A protein surface that mixes charged side chains, small hydrophobic groups and exposed backbone poses a difficult chemical problem: a binder must cover the nonpolar parts while compensating the polar ones for the water they lose. The site considered here, formed by helices and loops of bacterial 7,8-dihydroneopterin aldolase, is such a surface, and the binder is an antibody Fv. All structures are predicted, and each outcome comes from computed scoring of the interface, not from measurement.

The target sequence is: MVTGVDHIEIFGISGRGYHGVLESERVAGQDFSVDLILGVDRAGSRDSLADTVDYSVVAERAHAVLTGEPVDLIETVAERIVDACRDLPGISFMEVAVHKPEAPIAVPFRDVIVRIRREFR

The starting design is: VH: EVQLVQSGAEVKKPGSSVKVSCKASGGIFINYWYSWVRQAPGQGLEWMGGIILLYDITNYAQKFQGRVTITADESTSTAYMELSSLRSEDTAVYYCARYDLDDENVPPSWGQGTLVTVSS VL: NFMLTQPHSVSESPGKTVTISCTRSSGRIEYYFVYWYQQRPGSAPTTVIYRKDKRASGVPDRFSGSIDSSSNSASLTISGLKTEDEADYYCQSTPKDGIIIVFGGGTKLTVL

Folding the sequences together gives this model.
């Protein structure tokens, strides 16, 4: 087993989204954010952009999903982010945390987070 | 039972303005999105604009930008649409419609319509 | 920023089934709310279907709404057609953001 840099973490990818089941969410939107953890595929590690995970592309694709076409559930947002990044080389797994701190819940709270982890091949 | 009651028919001269009211009953006034839709004789439905008091949002269709003003008065539970610089092609039935912001089981409802006739 | 296209007219005999289509020009229709309105001559529109497939209160269960992702369209289906179903039918949807409403051009249903 090879050890070394095990993952890359990108926190606080944020933007305005329209995800949800209520008219208010679809017309007014709300602020969302995403945290990502990327497993590094260690095959042939070198100091070259061609040999490493391009985390700027990952962040841009995650942001595009977050601010893109609306879905009912933030679970679906999380799955769509994984799907958008699955074809990128060098990633062994992806953990996605989608934050919905303004969720329309009748009690006081700080945040609602959906967290998923998916293994890539 | 009737939830949106609009003001009566109007006859207007070209170049004048009209202000149509839409009084809502049932539910809390600010919990709805109010839209204005018109229908010229023999034509389809055309969205003019809408207002959400809860979020202080007003938006207009590009075609009517600069001629339409949509307002609402929470104290009287009444939405208003004012159309200025009237032309003969503004002759239409004007409808208000409302959409529940937070209850996914409440369908949109429509006012009875207000005929506005623009003639010389 | 998108259009909804409906057939101009459809006709069918009493007791049969008719389907009225509503095709969205851009953006995937399954991501957006779709509404269907019935308008009889001289009357205001009334809501038949909202939120893609929910029937409004008092609407007979022979009215149904559906989405077809492959054709990027919504459909209003009316089974067991009755003469009182003769009306204009409009679909409606919204863009990704903002308080904008787009109507289809309307479909005149004739019951022969």
């Amino acid at each position: 087993m090879v050890t070394g840099v095990d993952h890359i973490e990108i926190f606080g990818i944020s933007g305005r989204g329209y995800h949800g089941v209520l008219e208010s969410e679809r017309v007014a939107g709300q602020d969302f954010s995403v945290d990502l953890i990327l497993g590094v595929d260690r095959a042939g590690s070198r100091d070259s952009l061609a040999d490493t995970v391009d985390y700027s592309v990952v962040a841009e694709r995650a942001h595009a999903v977050l601010t893109g076409e609306p879905v009912d559930l933030i679970e679906t947002v999380a799955e769509r982010i994984v799907d958008a990044c699955r074809d990128l080389p060098g990633i062994s797994f992806m953990e996605v945390a989608v934050h919905k701190p303004e969720a329309p819940i009748a009690v006081p709270f700080r945040d609602v987070i959906v967290r998923i982890r998916r293994e890539f091949r | 039972e009737v939830q949106l009651v609009q003001s009566g028919a109007e006859v207007k001269k070209p170049g004048s303005s009209v202000k149509v009211s839409c009084k809502a009953s049932g539910g809390i006034f600010i919990n709805y999105w109010y839209s204005w839709v018109r229908q010229a004789p023999g034509q389809g439905l055309e969205w003019m604009g809408g207002i959400i008091l809860l979020y202080d949002i007003t938006n207009y269709a590009q075609k009517f930008q600069g001629r339409v003003t949509i307002t609402a008065d929470e104290s009287t539970s009444t939405a208003y649409m004012e159309l200025s610089s009237l032309r003969s092609e503004d002759t239409a039935v004007y409808y208000c419609a409302r959409y529940d912001l937070d209850d996914e089981n409440v369908p949109p409802s429509w006012g009875q319509g207000t005929l506005v006739t623009v003639s010389s | 920023n998108f259009m909804l296209t409906q057939p101009h007219s459809v006709s069918e005999s009493p007791g049969k089934t008719v389907t009225i289509s509503c095709t969205r020009s851009s953006g995937r229709i399954e991501y957006y709310f779709v509404y269907w309105y019935q308008q009889r001559p001289g009357s205001a529109p009334t809501t038949v279907i909202y939120r893609k497939d929910k029937r409004a209160s008092g609407v007979p269960d022979r009215f149904s709404g559906s989405i077809d992702s492959s054709s990027n369209s919504a459909s209003l289906t009316i089974s067991g057609l009755k003469t009182e179903d003769e009306a204009d039918y409009y679909c409606q949807s919204t863009p990704k953001d903002g308080i904008i409403i787009v109507f289809g051009g309307g479909t005149k249903l004739t019951v022969l």

Numbering is sequential along each chain and follows no antibody convention. Binder residues are marked heavy or light, and each trial is compared with the parent sequence, meaning the best design up to that point.

The first trial makes the substitution light Tyr31Arg in CDR-L1. The tyrosine lies against target Glu69, Val71 and Arg80, hydrogen-bonds to Arg80, and bonds through its backbone to target Arg26. The variant scores far below the parent sequence. No reliable binding pose emerges, but a plausible cause is that a positive charge replaces an aromatic ring beside two target arginines.

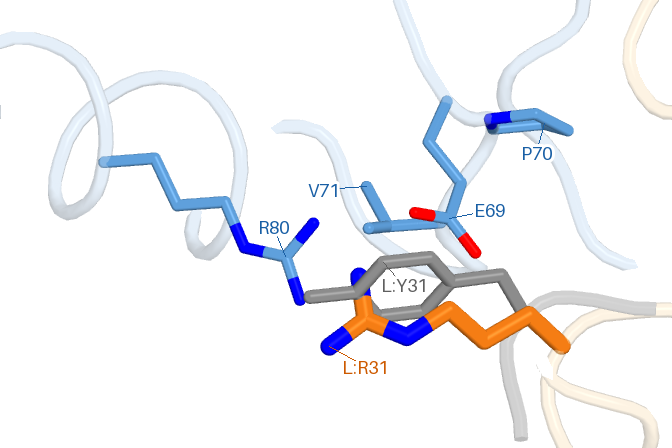
Light Tyr31Arg is shown with target Glu69, Pro70, Val71 and Arg80, with the old side chain in gray, the new one in orange and target residues in blue. Throughout, dashed lines are the polar contacts of just the one model drawn; the description keeps to bonds found in a majority of the models.

In CDR-H2, heavy Tyr55Thr replaces a ring that rests on target Ser24 and Ala28. The predicted effect is negative. The variant cannot be placed with confidence, though threonine is probably too short to cover the same stretch of helix.

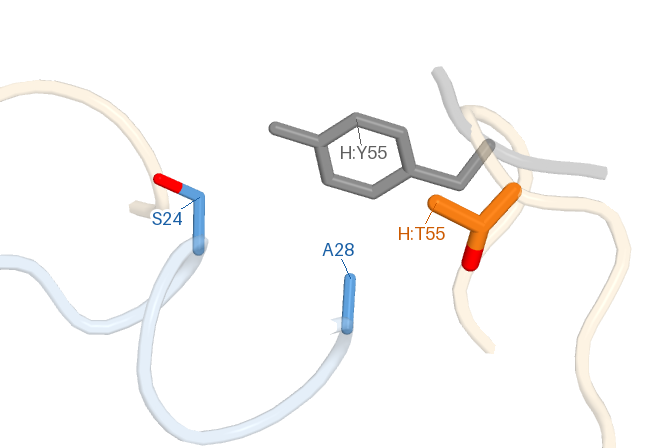
Heavy Tyr55Thr is shown beside target Ser24 and Ala28.

The third trial combines heavy Tyr99Arg/Asp102Pro in CDR-H3, where the tyrosine grazes target Glu23 and the aspartate hydrogen-bonds to target Ser24. The pair scores about level with the parent sequence and is not kept. Heavy Arg99 forms a salt bridge with Glu23 and new packing appears at target Leu22, but the proline makes no lasting contact. Heavy Leu101 also loses its backbone-to-backbone bond to Ser24, and heavy Ile52 and Tyr55 lose some packing. Gains and losses may cancel, although the two substitutions cannot be judged separately.

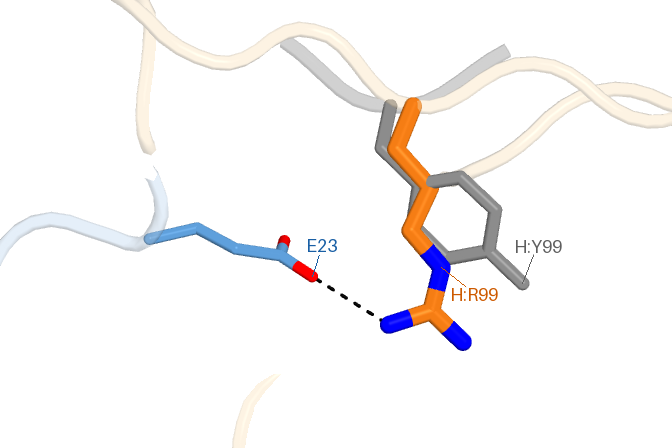
Heavy Tyr99Arg is shown with target Glu23.

Light Tyr31Trp/Tyr35Trp enlarges both the ring beside target Glu69 and Arg80 and the ring that hydrogen-bonds to target Glu23. Together they are predicted to destabilize the complex greatly, and the modelled arrangement becomes uncertain. The indoles may be too bulky, or the lost hydroxyls may matter, and either position could be responsible.

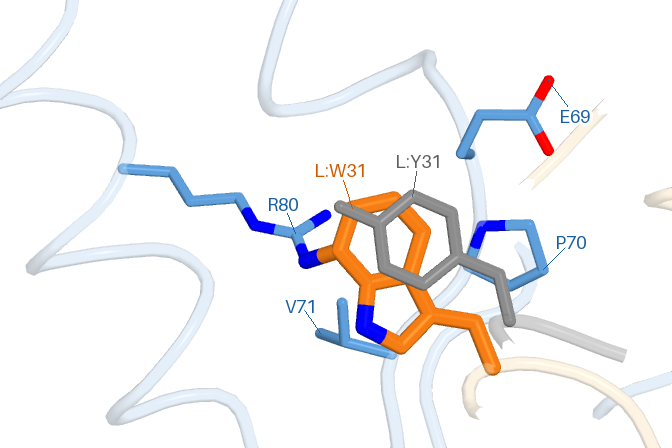
Light Tyr31Trp appears among target Glu69, Pro70, Val71 and Arg80.

Light Ile99Gly removes a CDR-L3 side chain that sits against target Val27. This variant scores above the parent sequence and takes its place. The glycine forms a backbone-to-backbone hydrogen bond with Val27, and light Lys96 gains contact with target Glu69. Losing the side chain appears to let the loop approach closely enough for the main chains to pair.

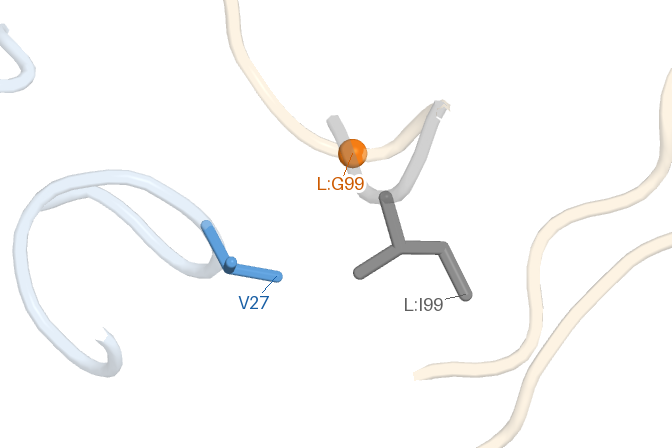
Light Ile99Gly is shown next to target Val27.

In the same loop, light Lys96Arg alters a residue that now lies along target Gly68 and Glu69. The substitution is predicted to destabilize the complex, and it yields no dependable pose. Since the charge is conserved, the broad guanidinium group may simply fit this target loop less well than the slender lysine does.

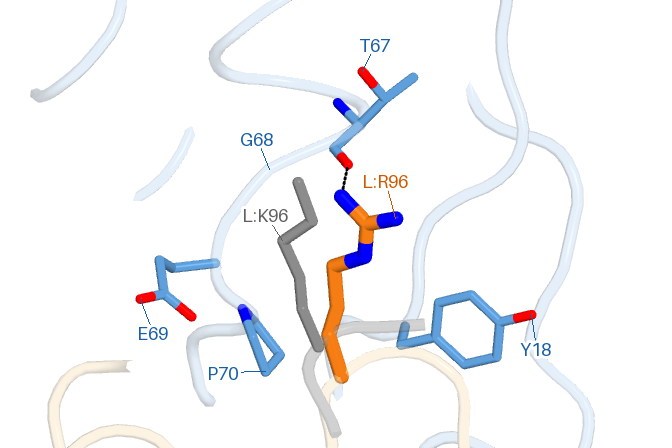
Light Lys96Arg is shown with target Tyr18 and the segment from Thr67 to Pro70.

The seventh trial, light Tyr32His, changes a CDR-L1 tyrosine that hydrogen-bonds to target Glu69 and covers both Glu69 and Pro70. It scores below the parent sequence. The new contacts are unresolved, but the smaller imidazole probably cannot reach the glutamate and cover the proline at once.

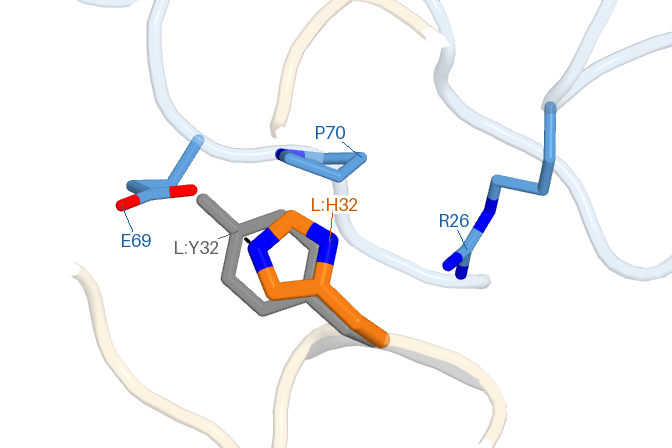
Light Tyr32His appears with target Arg26, Glu69 and Pro70.

Light Gly99Leu places a branched side chain where glycine pairs with the backbone of target Val27. Here the predicted effect is negative. Leucine touches Val27 much as isoleucine does in the starting design, while the backbone bond disappears, along with the contact between light Lys96 and target Glu69. This reversal supports the inference that close backbone approach is worth more here than hydrophobic packing.

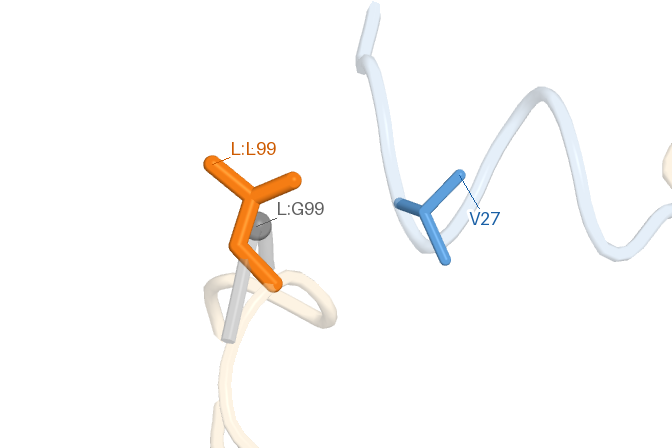
Light Gly99Leu is shown next to target Val27.

At the neighbouring position, light Gly98Met replaces a glycine in only marginal contact with target Tyr18, Arg26 and Val27. The variant scores far below the parent sequence and has no well-defined pose. There may be no room for a side chain, or the turn may need backbone angles that favor glycine.

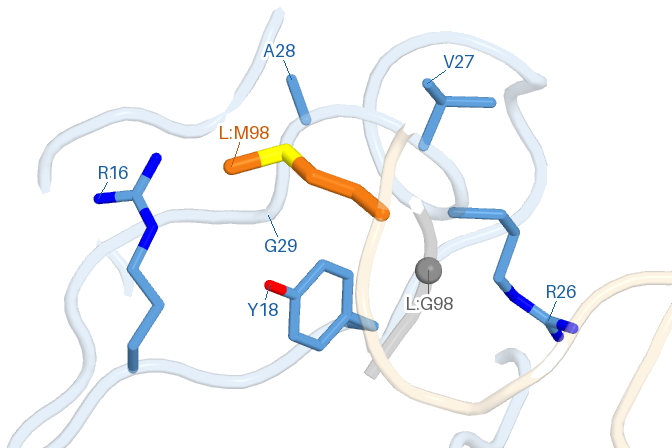
Light Gly98Met is laid onto the pose of the parent sequence, near target Arg16, Tyr18 and Arg26 to Gly29.

Light Lys96Asn exchanges the lysine along target Gly68 and Glu69 for a short, neutral amide. The predicted effect is strongly negative, with no trustworthy geometry to inspect. Asparagine gives up both reach and positive charge near the glutamate, which could explain why it costs more than arginine, which retains them.

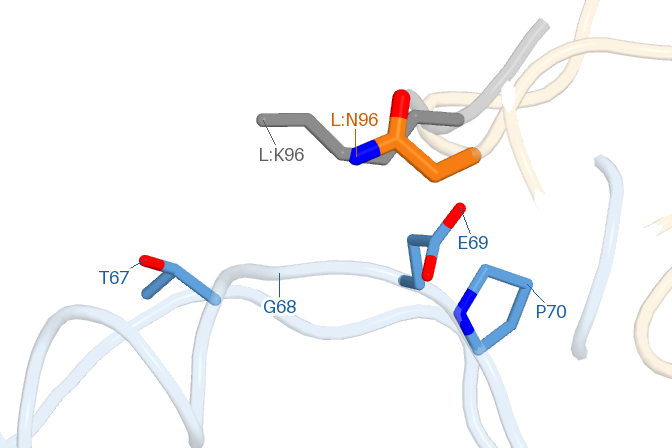
Light Lys96Asn is shown beside target Thr67, Gly68, Glu69 and Pro70.

The eleventh trial is heavy Leu101Arg, at a CDR-H3 residue that rests against target Ser24 and hydrogen-bonds to it through the main chain. It is predicted to destabilize the complex severely. The binding mode is left undetermined, but a long, charged side chain may be hard to accommodate so near the helix without disturbing those backbone bonds.

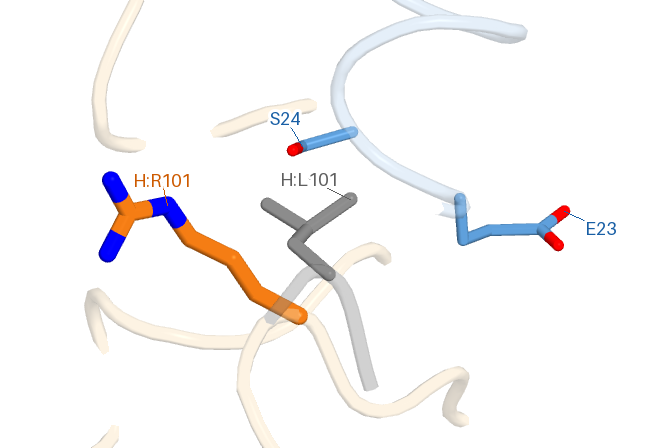
Heavy Leu101Arg is laid onto the pose of the parent sequence, beside target Glu23 and Ser24.

Heavy Asp102Phe/Glu104Val replaces two acidic residues in CDR-H3. In the current parent sequence the aspartate only brushes target Leu22 and Ser24, and the glutamate scarcely reaches target Val21. The double variant scores above the parent sequence and is carried forward. Heavy Phe102 settles against Ser24, while heavy Val104 lightly touches Val21 and Leu22. The gain may come from the added packing, from removing poorly paired charges beside a nonpolar patch, or from both.

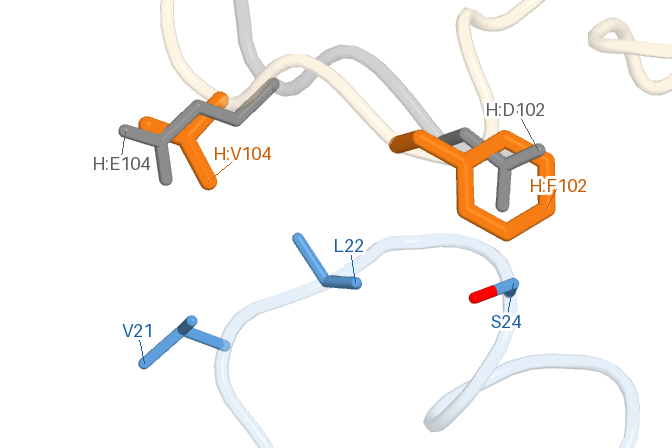
Heavy Asp102Phe/Glu104Val is shown with target Val21, Leu22 and Ser24.

Heavy Val104Thr then introduces a hydroxyl into the side chain that skims target Val21 and Leu22. The predicted effect is roughly neutral, and valine stays. Threonine makes the same glancing contacts, although light Tyr32 loses its packing against target Glu69. This peripheral position seems not to require a purely hydrophobic residue.

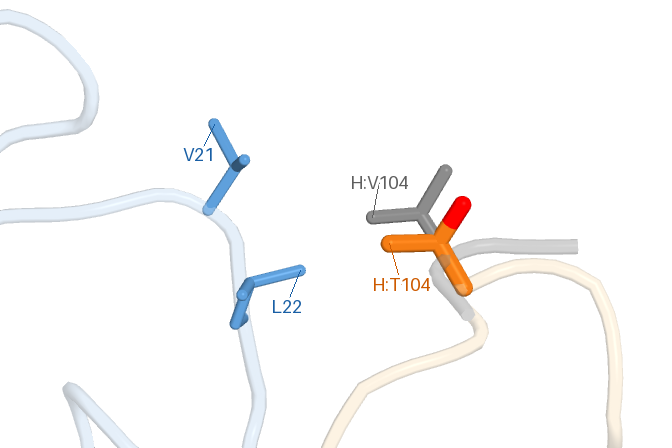
Heavy Val104Thr appears beside target Val21 and Leu22.

Light Tyr31Phe removes the hydroxyl from the ring that lies against target Glu69 and Arg80 and hydrogen-bonds to the latter. The variant scores on a par with the parent sequence, which is retained. Phenylalanine loses that bond but keeps the backbone bond to target Arg26 and contacts Glu69, Pro70, Val71 and Arg80. Read alongside the arginine variant and, more tentatively, the double tryptophan variant, this suggests that the fit of the six-membered ring matters more than its hydroxyl.

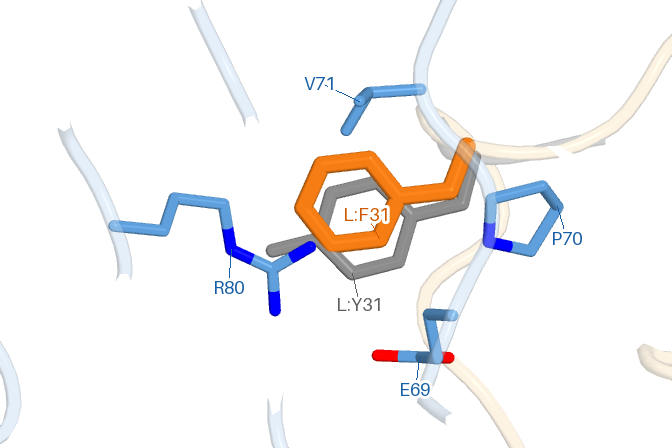
Light Tyr31Phe is shown among target Glu69, Pro70, Val71 and Arg80.

Light Thr94Tyr enlarges a CDR-L3 residue that has no consistent contact with the target. The substitution is predicted to stabilize the complex greatly and is kept. The tyrosine hydrogen-bonds to target Glu23 and packs against both Glu23 and Val27. Light Asp97 gains a backbone hydrogen bond to target Tyr18, and the bond between light Gly99 and Val27, absent from the immediate parent's model, returns. Heavy Ile52 and Ile57 lose their contacts with target Val27 and Ala28, respectively, and light Lys96 loses a bond to the backbone of target Thr67. The ring probably fills unused space while giving the carboxylate another partner, outweighing these losses.

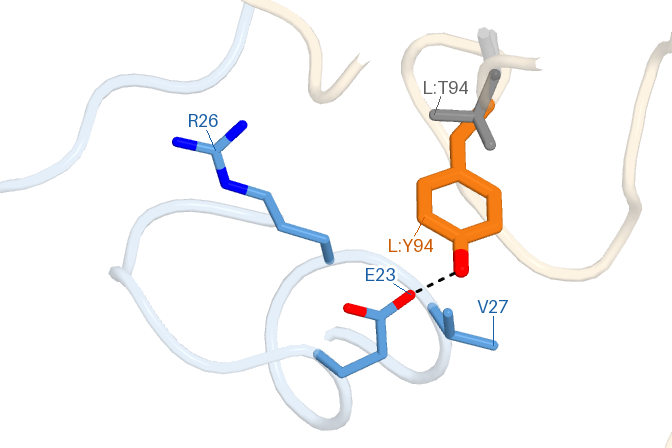
Light Thr94Tyr is shown with target Glu23, Arg26 and Val27.

The best design overall carries heavy Asp102Phe/Glu104Val and light Thr94Tyr/Ile99Gly. It scores far above the starting design, and its interface is predicted with confidence.

Its sequence is: VH: EVQLVQSGAEVKKPGSSVKVSCKASGGIFINYWYSWVRQAPGQGLEWMGGIILLYDITNYAQKFQGRVTITADESTSTAYMELSSLRSEDTAVYYCARYDLFDVNVPPSWGQGTLVTVSS VL: NFMLTQPHSVSESPGKTVTISCTRSSGRIEYYFVYWYQQRPGSAPTTVIYRKDKRASGVPDRFSGSIDSSSNSASLTISGLKTEDEADYYCQSYPKDGGIIVFGGGTKLTVL

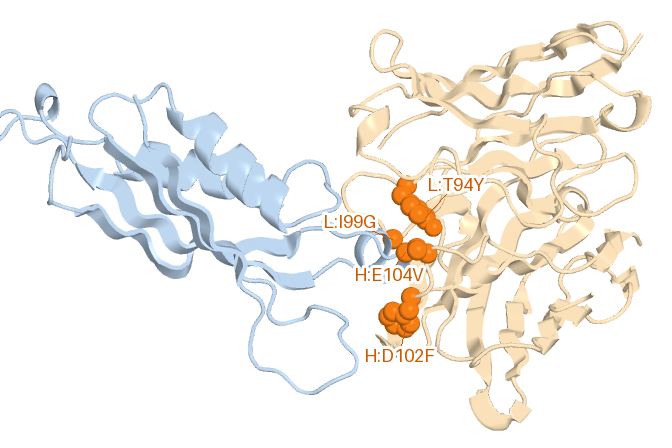
The whole final complex is shown with the target in pale blue, the binder in pale orange and the side chains that differ from the start as orange spheres.

The predictions favor a binder that meets the target segment from Glu23 to Ala28 with aromatic rings and close backbone pairing. Light Tyr35 and Tyr94 offer hydroxyls to target Glu23, heavy Trp33 and light Tyr94 cover target Val27, and heavy Tyr55 reaches target Ala28. Heavy Leu101 and light Gly99 supply main-chain hydrogen bonds, with glycine also preferred at light 98. At the edge of this patch, the favored combination is phenylalanine at heavy 102 with a small, uncharged residue at heavy 104. Around target Glu69, the models prefer tyrosine or phenylalanine at light 31, tyrosine at light 32 and lysine at light 96.

The same predictions argue against arginine at light 31 or heavy 101, paired tryptophans at light 31 and 35, smaller replacements for the tyrosines at heavy 55 and light 32, and arginine or asparagine at light 96. Added bulk is favored where it seems to reach unoccupied surface, as at light 94, and disfavored at light 98 and 99, where the binder's backbone runs close to the target.